Designing a minibinder for ribosomal protein uL10

How can a small protein cover a surface where oily side chains lie among charged ones? Burying nonpolar groups is generally favorable, but taking water away from a charge is costly unless a partner replaces it. This site on the target, large ribosomal subunit protein uL10, poses that problem to a 63-residue binder made of two helices. All structures and effects of substitutions described here are inferred from computer predictions, not measured.

Target sequence: MSVNAANQSGTRAGARKQESVARLTDKLTRATSAVVTDYRGLTVHQLEELRTQLRRQGVDYVVVKNTLARRAADAAGMPQFSDVLIGPVGLALGYEDLATPAKVLSDYFRVNRRLPSVAGLVEGTVLDADGVKMLAELPSREALLSQLAGTLLSPLTQLAGTLDSITSTFASTLEAYRDKLAAAA

Starting binder: SEEEFKRKKKMFLYLLIASEIMRDLLKALKGSESPDDKEDAKLVSAKLEEYEKMKEEVRRELQ

In silico complex, binder last:
């Protein structure tokens, strides 16, 4: 009785690992951004609460062994990201705005003093912890869209040194532009 | 310097997000038959190309 159960349990464990890697590979392929977190210091119940809280904010949080995470990153064609998946790995995945996981996790850390962000991935570019912090500090998508409207109306303007100086006048122009685009849809 | 490196990193991230927003905007404008939207699409396309070039230059400087 026990011999067959042990063999089936071992086979099921291997199949679960393979299925977990496949699911994570698919998620990494679909994600627009990912943030690597250190979940040490959180209990199982705290991680369950965290996952629920992050989901409401558009962040898919996955805890997985680093070896499985690295296999998934490699299978997704992201070897540079695999290299930063060292130690305990909690992945915060976003599927829409590039900055949402970084912003949400930054807010969580500020309140709870737990779950530091240690690395990230956006558009194939790996970020260190400082880069993730900077990404979290960017204006919202709506604010950036507003800032860009003035640039589009001044086509000869060079912006490399002036991105931080775009004003609220820009926002008003962009809102009119957004309304025009919505009407055309 | 460390401050210059941080400024370049911030610039790269701004250009990355701005390029994504402009790609979405361009797609919406090209789906419209409005003459004003076609003219705006030319402006967005030109600016997107400029931002992509700057983004790649800054990426190289960060490596």
């Amino acid at each position: 009785m026990s011999v067959n159960a042990a063999n089936q349990s071992g086979t099921r464990a291997g199949a679960r690992k393979q299925e977990s890697v496949a699911r994570l590979t698919d998620k990494l392929t679909r994600a627009t951004s990912a943030v690597v977190t250190d979940y040490r210091g959180l209990t199982v119940h705290q991680l369950e609460e965290l996952r629920t809280q992050l989901r409401r904010q558009g962040v898919d949080y996955v805890v997985v062994k680093n070896t499985l995470a690295r296999r998934a990153a490699d299978a997704a064609g992201m070897p540079q990201f695999s290299d930063v998946l060292i130690g305990p790995v909690g992945l915060a995945l976003g599927y829409e705005d590039l900055a949402t996981p970084a912003k949400v996790l930054s807010d969580y850390f500020r309140v709870n003093r737990r779950l530091p962000s240690v690395a990230g991935l956006v558009e194939g570019t790996v970020l260190d912890a400082d880069g993730v912090k900077m990404l979290a500090e960017l204006p919202s998508r709506e604010a950036l869209l507003s800032q860009l409207a003035g640039t589009l109306l001044s086509p000869l303007t060079q912006l490399a040194g002036t991105l931080d100086s775009i004003t609220s006048t820009f926002a008003s122009t962009l809102e009119a532009y957004r309304d025009k685009l919505a009407a055309a849809a | 310097s460390e401050e210059e490196f941080k400024r370049k990193k911030k610039m790269f991230l701004y250009l990355l997000i701005a390029s994504e927003i402009m790609r979405d905007l361009l797609k919406a404008l090209k789906g419209s038959e409005s003459p004003d939207d076609k003219e705006d699409a030319k402006l967005v396309s030109a600016k997107l190309e400029e931002y992509e070039k700057m983004k790649e230059e800054v990426r190289r400087e960060l490596q």

Each step alters the running best, which at first is the starting binder. Substitutions always refer to the binder.

1. What does A18S do in the first helix, where the alanine rests against target L148? It is predicted to be helpful and is carried forward. Serine touches the same leucine, and binder K10 gains a contact with target M134. The hydroxyl shows no hydrogen bond to the target, so the local contacts leave the gain unexplained.

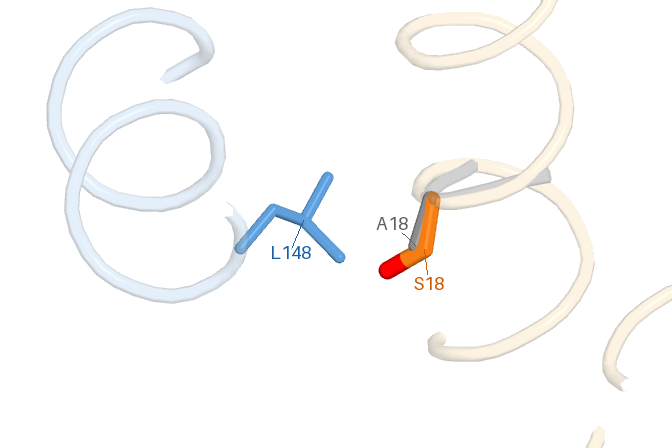
A18S beside target L148, with the old side chain in gray, the new one in orange and target residues in blue. These views use one predicted model apiece and draw its polar contacts as dashes; the text goes by what most predictions agree on, which may be fewer bonds.

2. In the second helix, binder D40 has no lasting contact with the target; does D40L matter? Predicted affinity is higher, and the leucine is kept. It reaches target F170, while binder Y14 gains a hydrogen bond to target Q147. A nonpolar side chain probably suits the aromatic ring better than a carboxylate does.

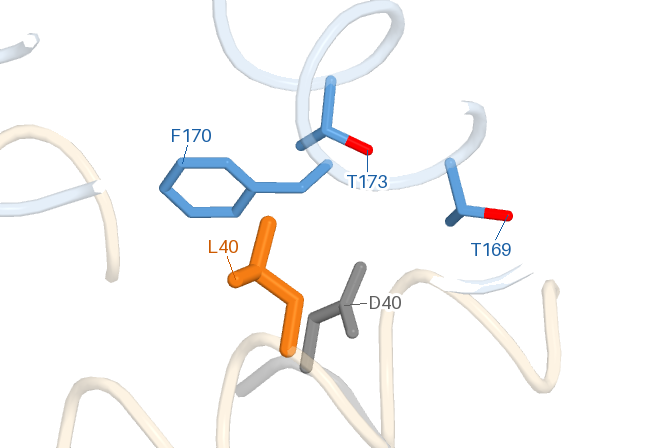
D40L with target T169, F170 and T173.

3. Binder I17, in the first helix, lies among target L98, L135, L138 and L144; what happens when I17V trims it by one carbon? The variant is a better predicted binder and becomes the running best. Of those leucines, valine keeps only L138 and L144, but binder L25 now meets target F170. The smaller side chain may let the helix settle more comfortably.

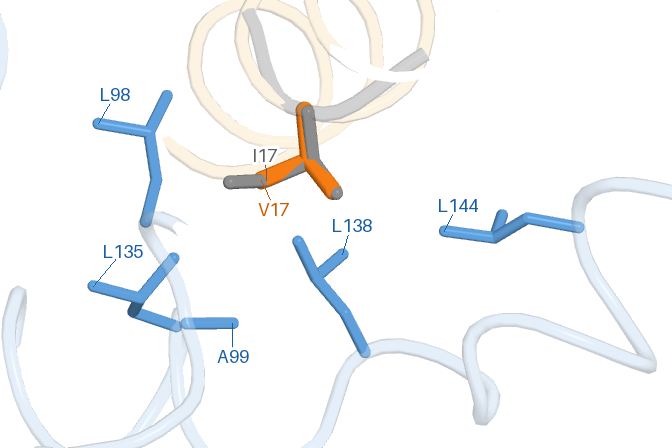
I17V among target L98, L135, L138 and L144.

4. How does F12Y fare, adding a hydroxyl to a first-helix ring that leans on target T125? Predicted affinity is about the same, so phenylalanine stays. Tyrosine forms a hydrogen bond to T125, while binder R59 loses its own to that residue. One bond may simply replace the other.

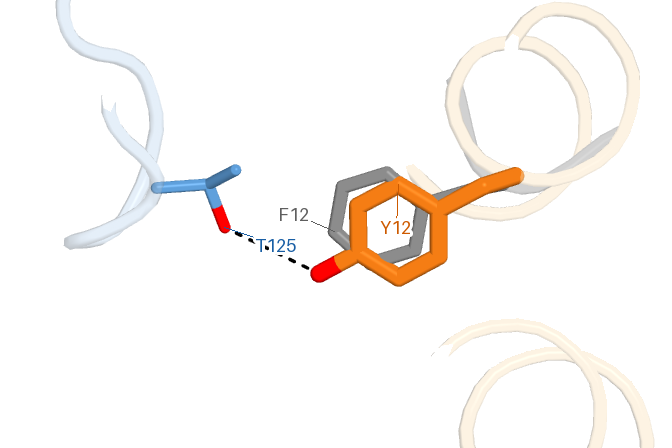
F12Y next to target T125.

5. What about Y14H + K27L in the first helix, where the tyrosine touches target L138 and L144 and hydrogen-bonds to Q147, and the lysine has no regular target partner? The pair is predicted to be harmless, but brings no gain and is dropped. Histidine reproduces the tyrosine's contacts, and the leucine stays off the target. Either polar ring seems adequate at position 14.

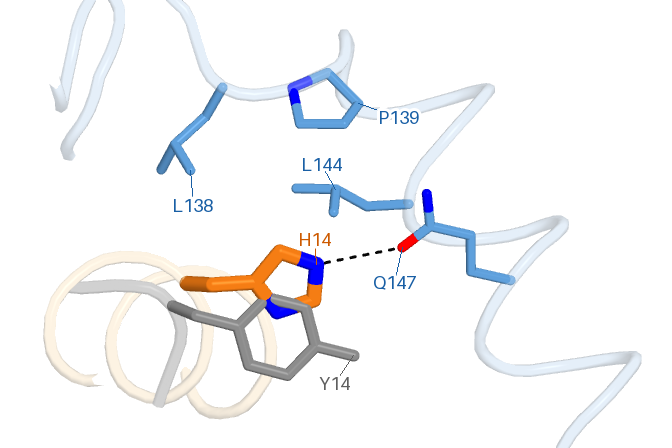
Y14H with target L138, L144 and Q147.

6. Does D37A, which removes a second-helix charge with no consistent target contact, make a difference? The predicted effect is neutral, and the running best stands. Alanine only grazes target T169, probably too lightly to count for much.

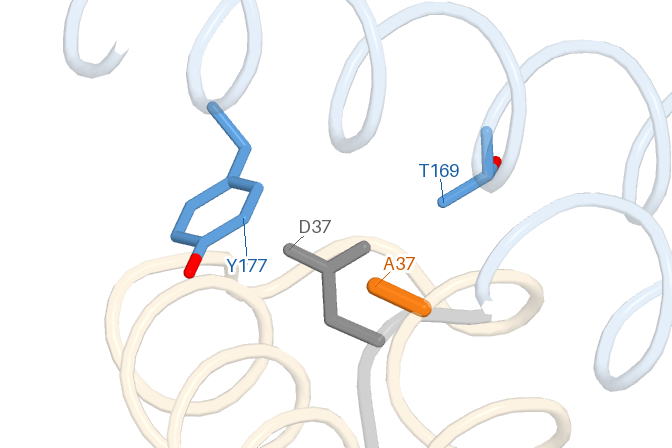
D37A with target T169 and Y177.

7. Binder M22 reaches from the first helix to target L148; what follows when M22G removes its side chain? Predicted affinity hardly moves, and methionine is retained. Glycine scarcely reaches L148, and binder R59 loses its hydrogen bond to target T125. Binder I21 also covers L148, which may make the methionine dispensable.

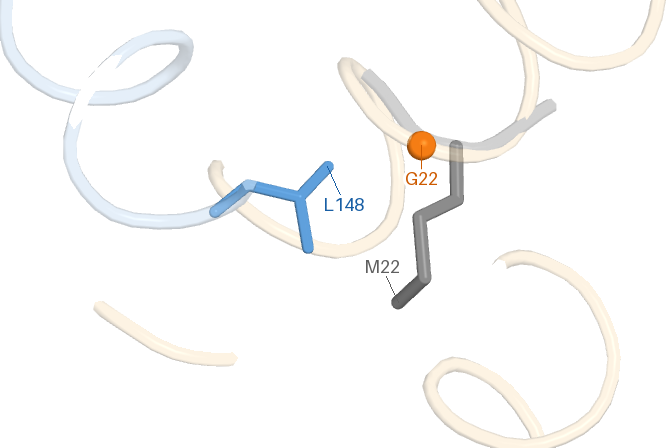
M22G beside target L148.

8. In the first helix, binder K9 forms a salt bridge with target D128 and touches M134, while binder D37 in the second has no settled contact; how does K9M + D37E compare? The predicted effect is positive, and both are kept. Methionine gives up the salt bridge and lies against target L127 and M134, glutamate reaches target T169, and binder R59 gains a salt bridge with target E123. Nonpolar packing and longer reach could each contribute, but neither substitution is tested alone.

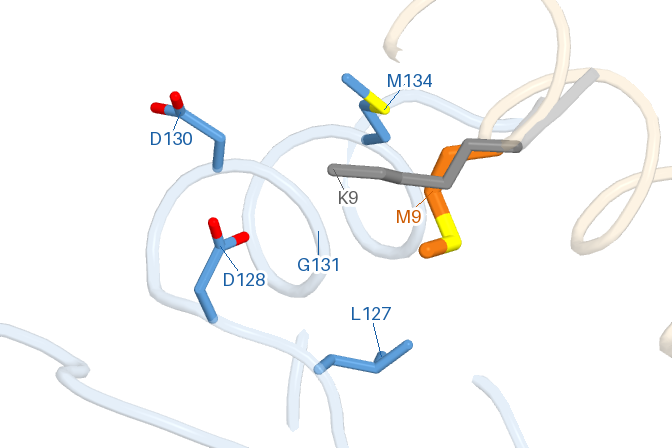
K9M with target L127, D128 and M134.

9. What comes of K6V + V44Y, when the first-helix lysine pairs with target D130 and touches M134, and the second-helix valine just brushes target L152? The result is a far poorer predicted binder and is discarded. The new valine keeps M134 but loses the salt bridge, tyrosine presses against target L148 and L152, and the binder shifts on the target. The lost charge pair, the bulky ring or both may be responsible.

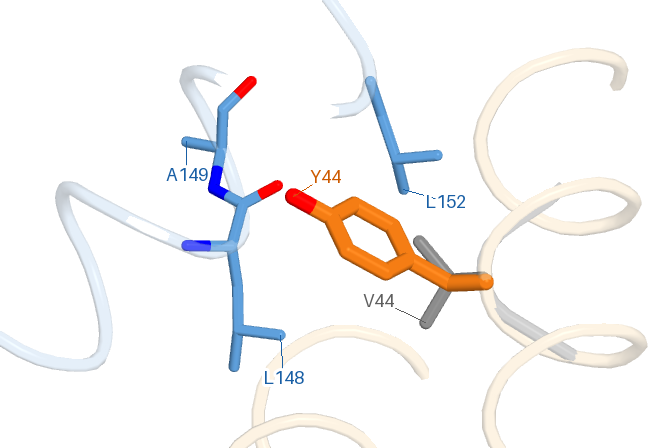
V44Y with target L148, A149 and L152, the old binder overlaid on the new pose.

10. Binder D24, in the first helix, forms a salt bridge with target R141 near the like-charged D97, and binder L40 touches target T169 and F170; what does D24Y + L40Y bring? Predicted affinity is much lower, so neither is kept. Binder Y24 contacts target R141 and Y177 and hydrogen-bonds to the E96 backbone, while binder Y40 bonds to the backbone of target I166 and leaves F170. These new bonds plausibly fail to repay the loss of the salt bridge.

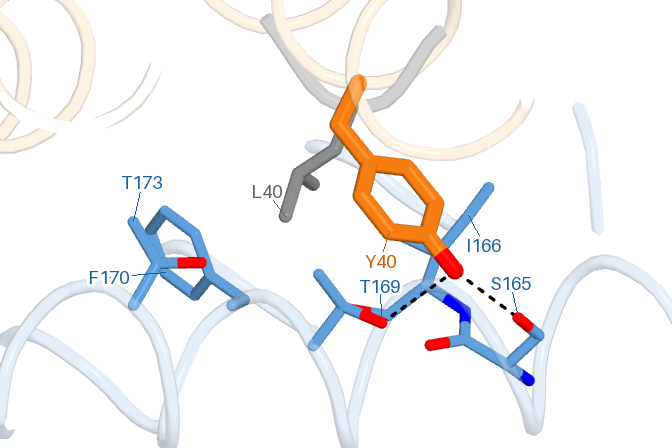
L40Y with target I166, T169 and F170.

11. How does the first helix take I21E + L25Y, given that the isoleucine sits among target R141, L144, L145 and L148, and the leucine touches L145? The pair is predicted to be harmful and is set aside. Glutamate loses the leucine contacts, comes near target D97 and pairs with R141, which loses its bridge to binder D24. Tyrosine meets target F170 and T173. A charge in place of nonpolar packing is a likely cost, though the tyrosine may share the blame.

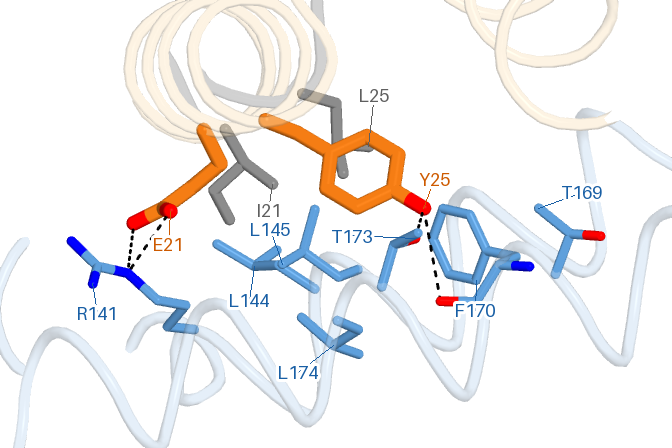
I21E + L25Y with target R141, L144, L145, F170 and T173.

12. And if binder L25, still against target L145, is changed alone by L25K? The predicted effect is negative, so leucine remains. Lysine finds no stable contact, and the binder moves on the target. A charged tip probably fits poorly against this nonpolar patch.

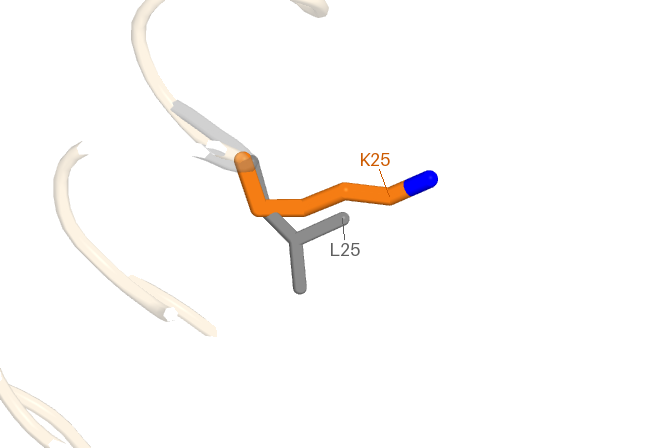
L25K, with the old binder overlaid on the new pose and no target residue near enough to draw.

13. Binder L13 nestles against target L127, M134 and L135 from the first helix; what does the larger ring of L13F do there? It is predicted to be very harmful and is not adopted. Phenylalanine keeps those neighbors and adds target G131 and L138, while binder M9 loses L127. The ring may crowd a space that leucine already fills, so touching more residues need not mean fitting better.

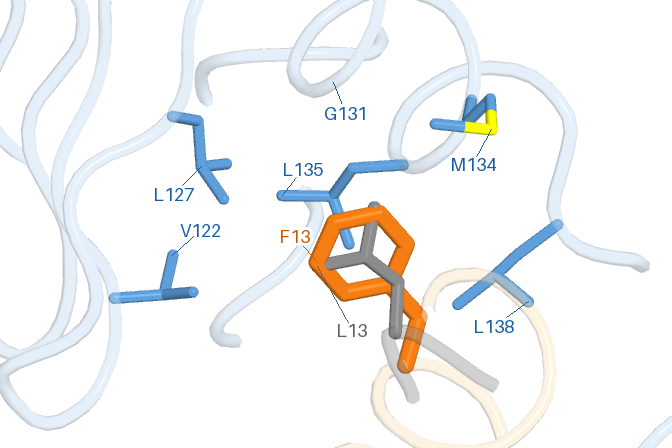
L13F among target L127, G131, M134, L135 and L138.

14. What of L16A + E20Q in the first helix, where the leucine touches target L98, V122 and E123, and the glutamate pairs with target R141, bonds to the L98 backbone and lies against D97? This is a better predicted binder, and both substitutions join the running best. Alanine only skims the leucine's partners. Glutamine loses the salt bridge but hydrogen-bonds to the backbones of target E96 and L98, and binder L13, V17 and S18 gain contacts. Less repulsion from D97, a closer fit of the helix or both could explain the gain.

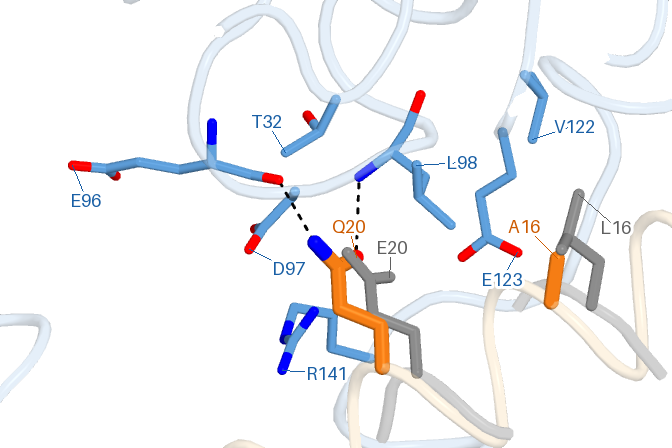
L16A + E20Q with target E96, D97, L98, V122, E123 and R141.

15. What does L40Y do by itself, replacing the leucine that lies on target T169 and F170? Predicted affinity is essentially unchanged, and leucine stays. Tyrosine keeps both contacts and bonds to the backbones of target I166 and F170, while binder L25 loses F170. This points to D24Y as the main cost in step 10, although the running best has changed since then.

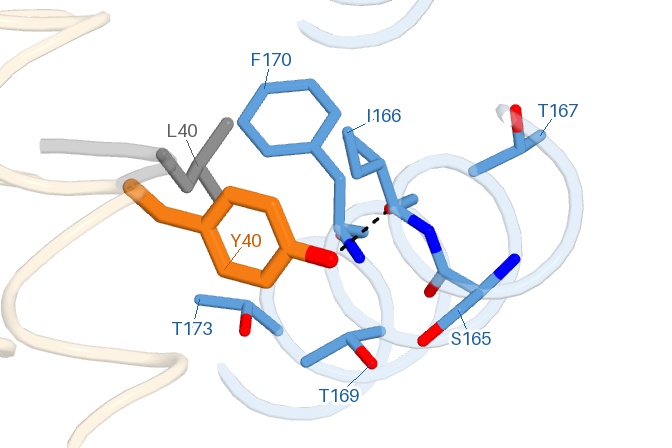
L40Y with target I166, T169, F170 and T173.

16. Binder K30 sits in the loop without a regular target contact, and binder V44 barely reaches target L152; how does K30A + V44I turn out? The pair is predicted to be harmless, with no gain to carry forward. Alanine remains clear of the target, and isoleucine rests more fully on L152, apparently to little benefit.

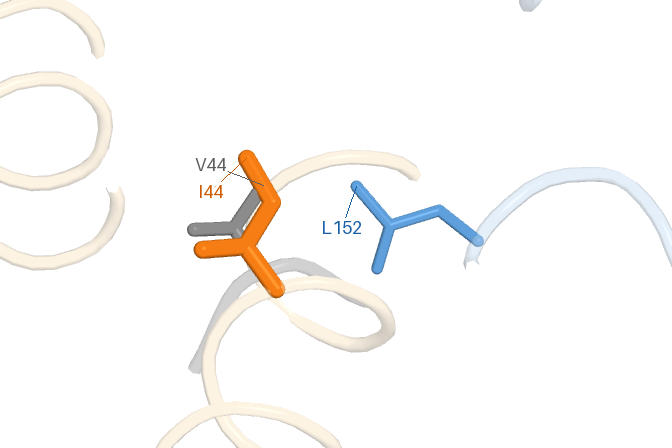
V44I beside target L152.

17. With binder S18 against target L148 and binder L25 now against target F170, what results from S18K + L25M? The predicted effect is negligible, and the running best holds. Lysine stretches along target L144 and L148 and hydrogen-bonds to Q147, while methionine touches target L145 instead of F170. Both flexible side chains seem to be accommodated, though opposing effects could be canceling.

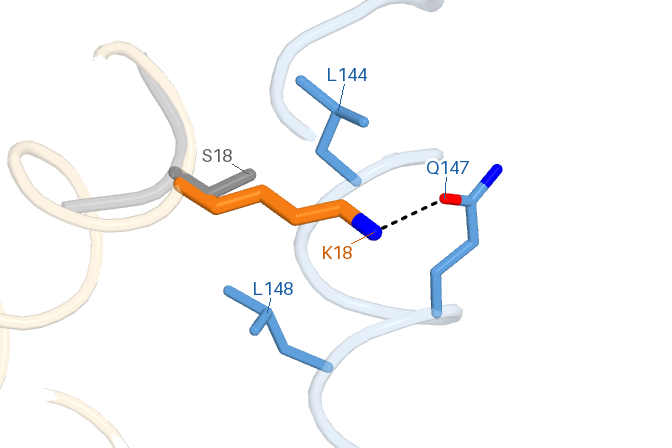
S18K with target L144, Q147 and L148.

18. Does V44I, at the valine that grazes target L152, behave differently alone? It is neither a better nor a poorer predicted binder, and valine is retained. Isoleucine again makes fuller contact with L152. Together with step 16, this suggests that an extra carbon here matters little.

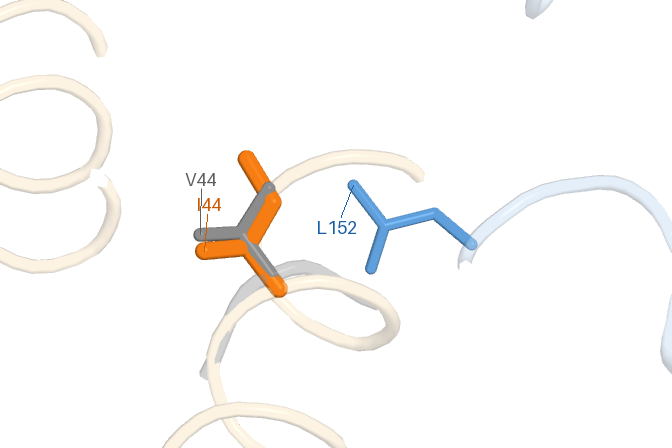
V44I on its own, next to target L152.

The best design overall comes from step 14 and carries K9M + L16A + I17V + A18S + E20Q + D37E + D40L. It is a far better predicted binder than the start, and its interface is modelled with confidence.

Final binder: SEEEFKRKMKMFLYLAVSSQIMRDLLKALKGSESPDEKELAKLVSAKLEEYEKMKEEVRRELQ

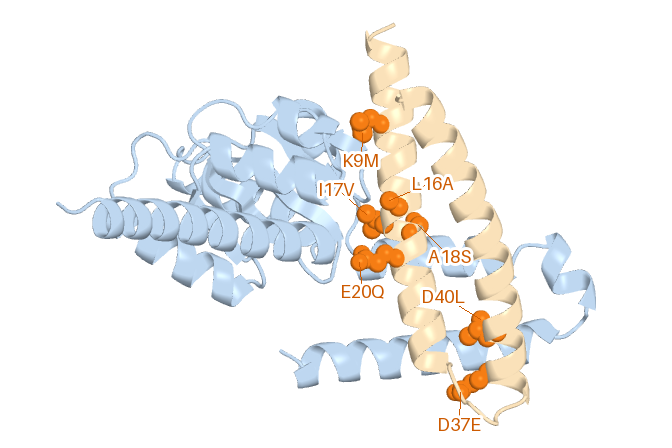
The whole final complex, with the target in pale blue, the binder in pale orange and the side chains that differ from the start as orange spheres.

What, then, does this target want? The predictions favor a nonpolar stripe of well-sized side chains along the binder's first helix. Binder M9 and L13 cover target L127 and M134, binder V17 meets target L98 and L138, and binder I21 lies on target L144, L145 and L148. Binder L25 and, from the second helix, L40 extend the packing to target F170. Valine is preferred to isoleucine at position 17, and leucine to aspartate at 40, where tyrosine also serves.

Around that stripe, the favored design uses polar groups matched to their neighbors. Binder K6 pairs with target D130, binder D24 with target R141, and binder R23, K55 and R59 with target E123. Serine is favored over alanine at binder position 18. Neutral Q20, beside the acidic target loop, is favored in combination with a small A16, as is M9 in combination with E37.

The predictions argue against phenylalanine at binder position 13 and lysine at 25. With less certainty, because these come in pairs, they also discourage glutamate at 21, tyrosine at 44 and giving up the salt bridges at 6 and 24. Extra hydrogen bonds from tyrosine at 12 or 40 bring no predicted gain, so a new contact is best judged together with whatever it displaces.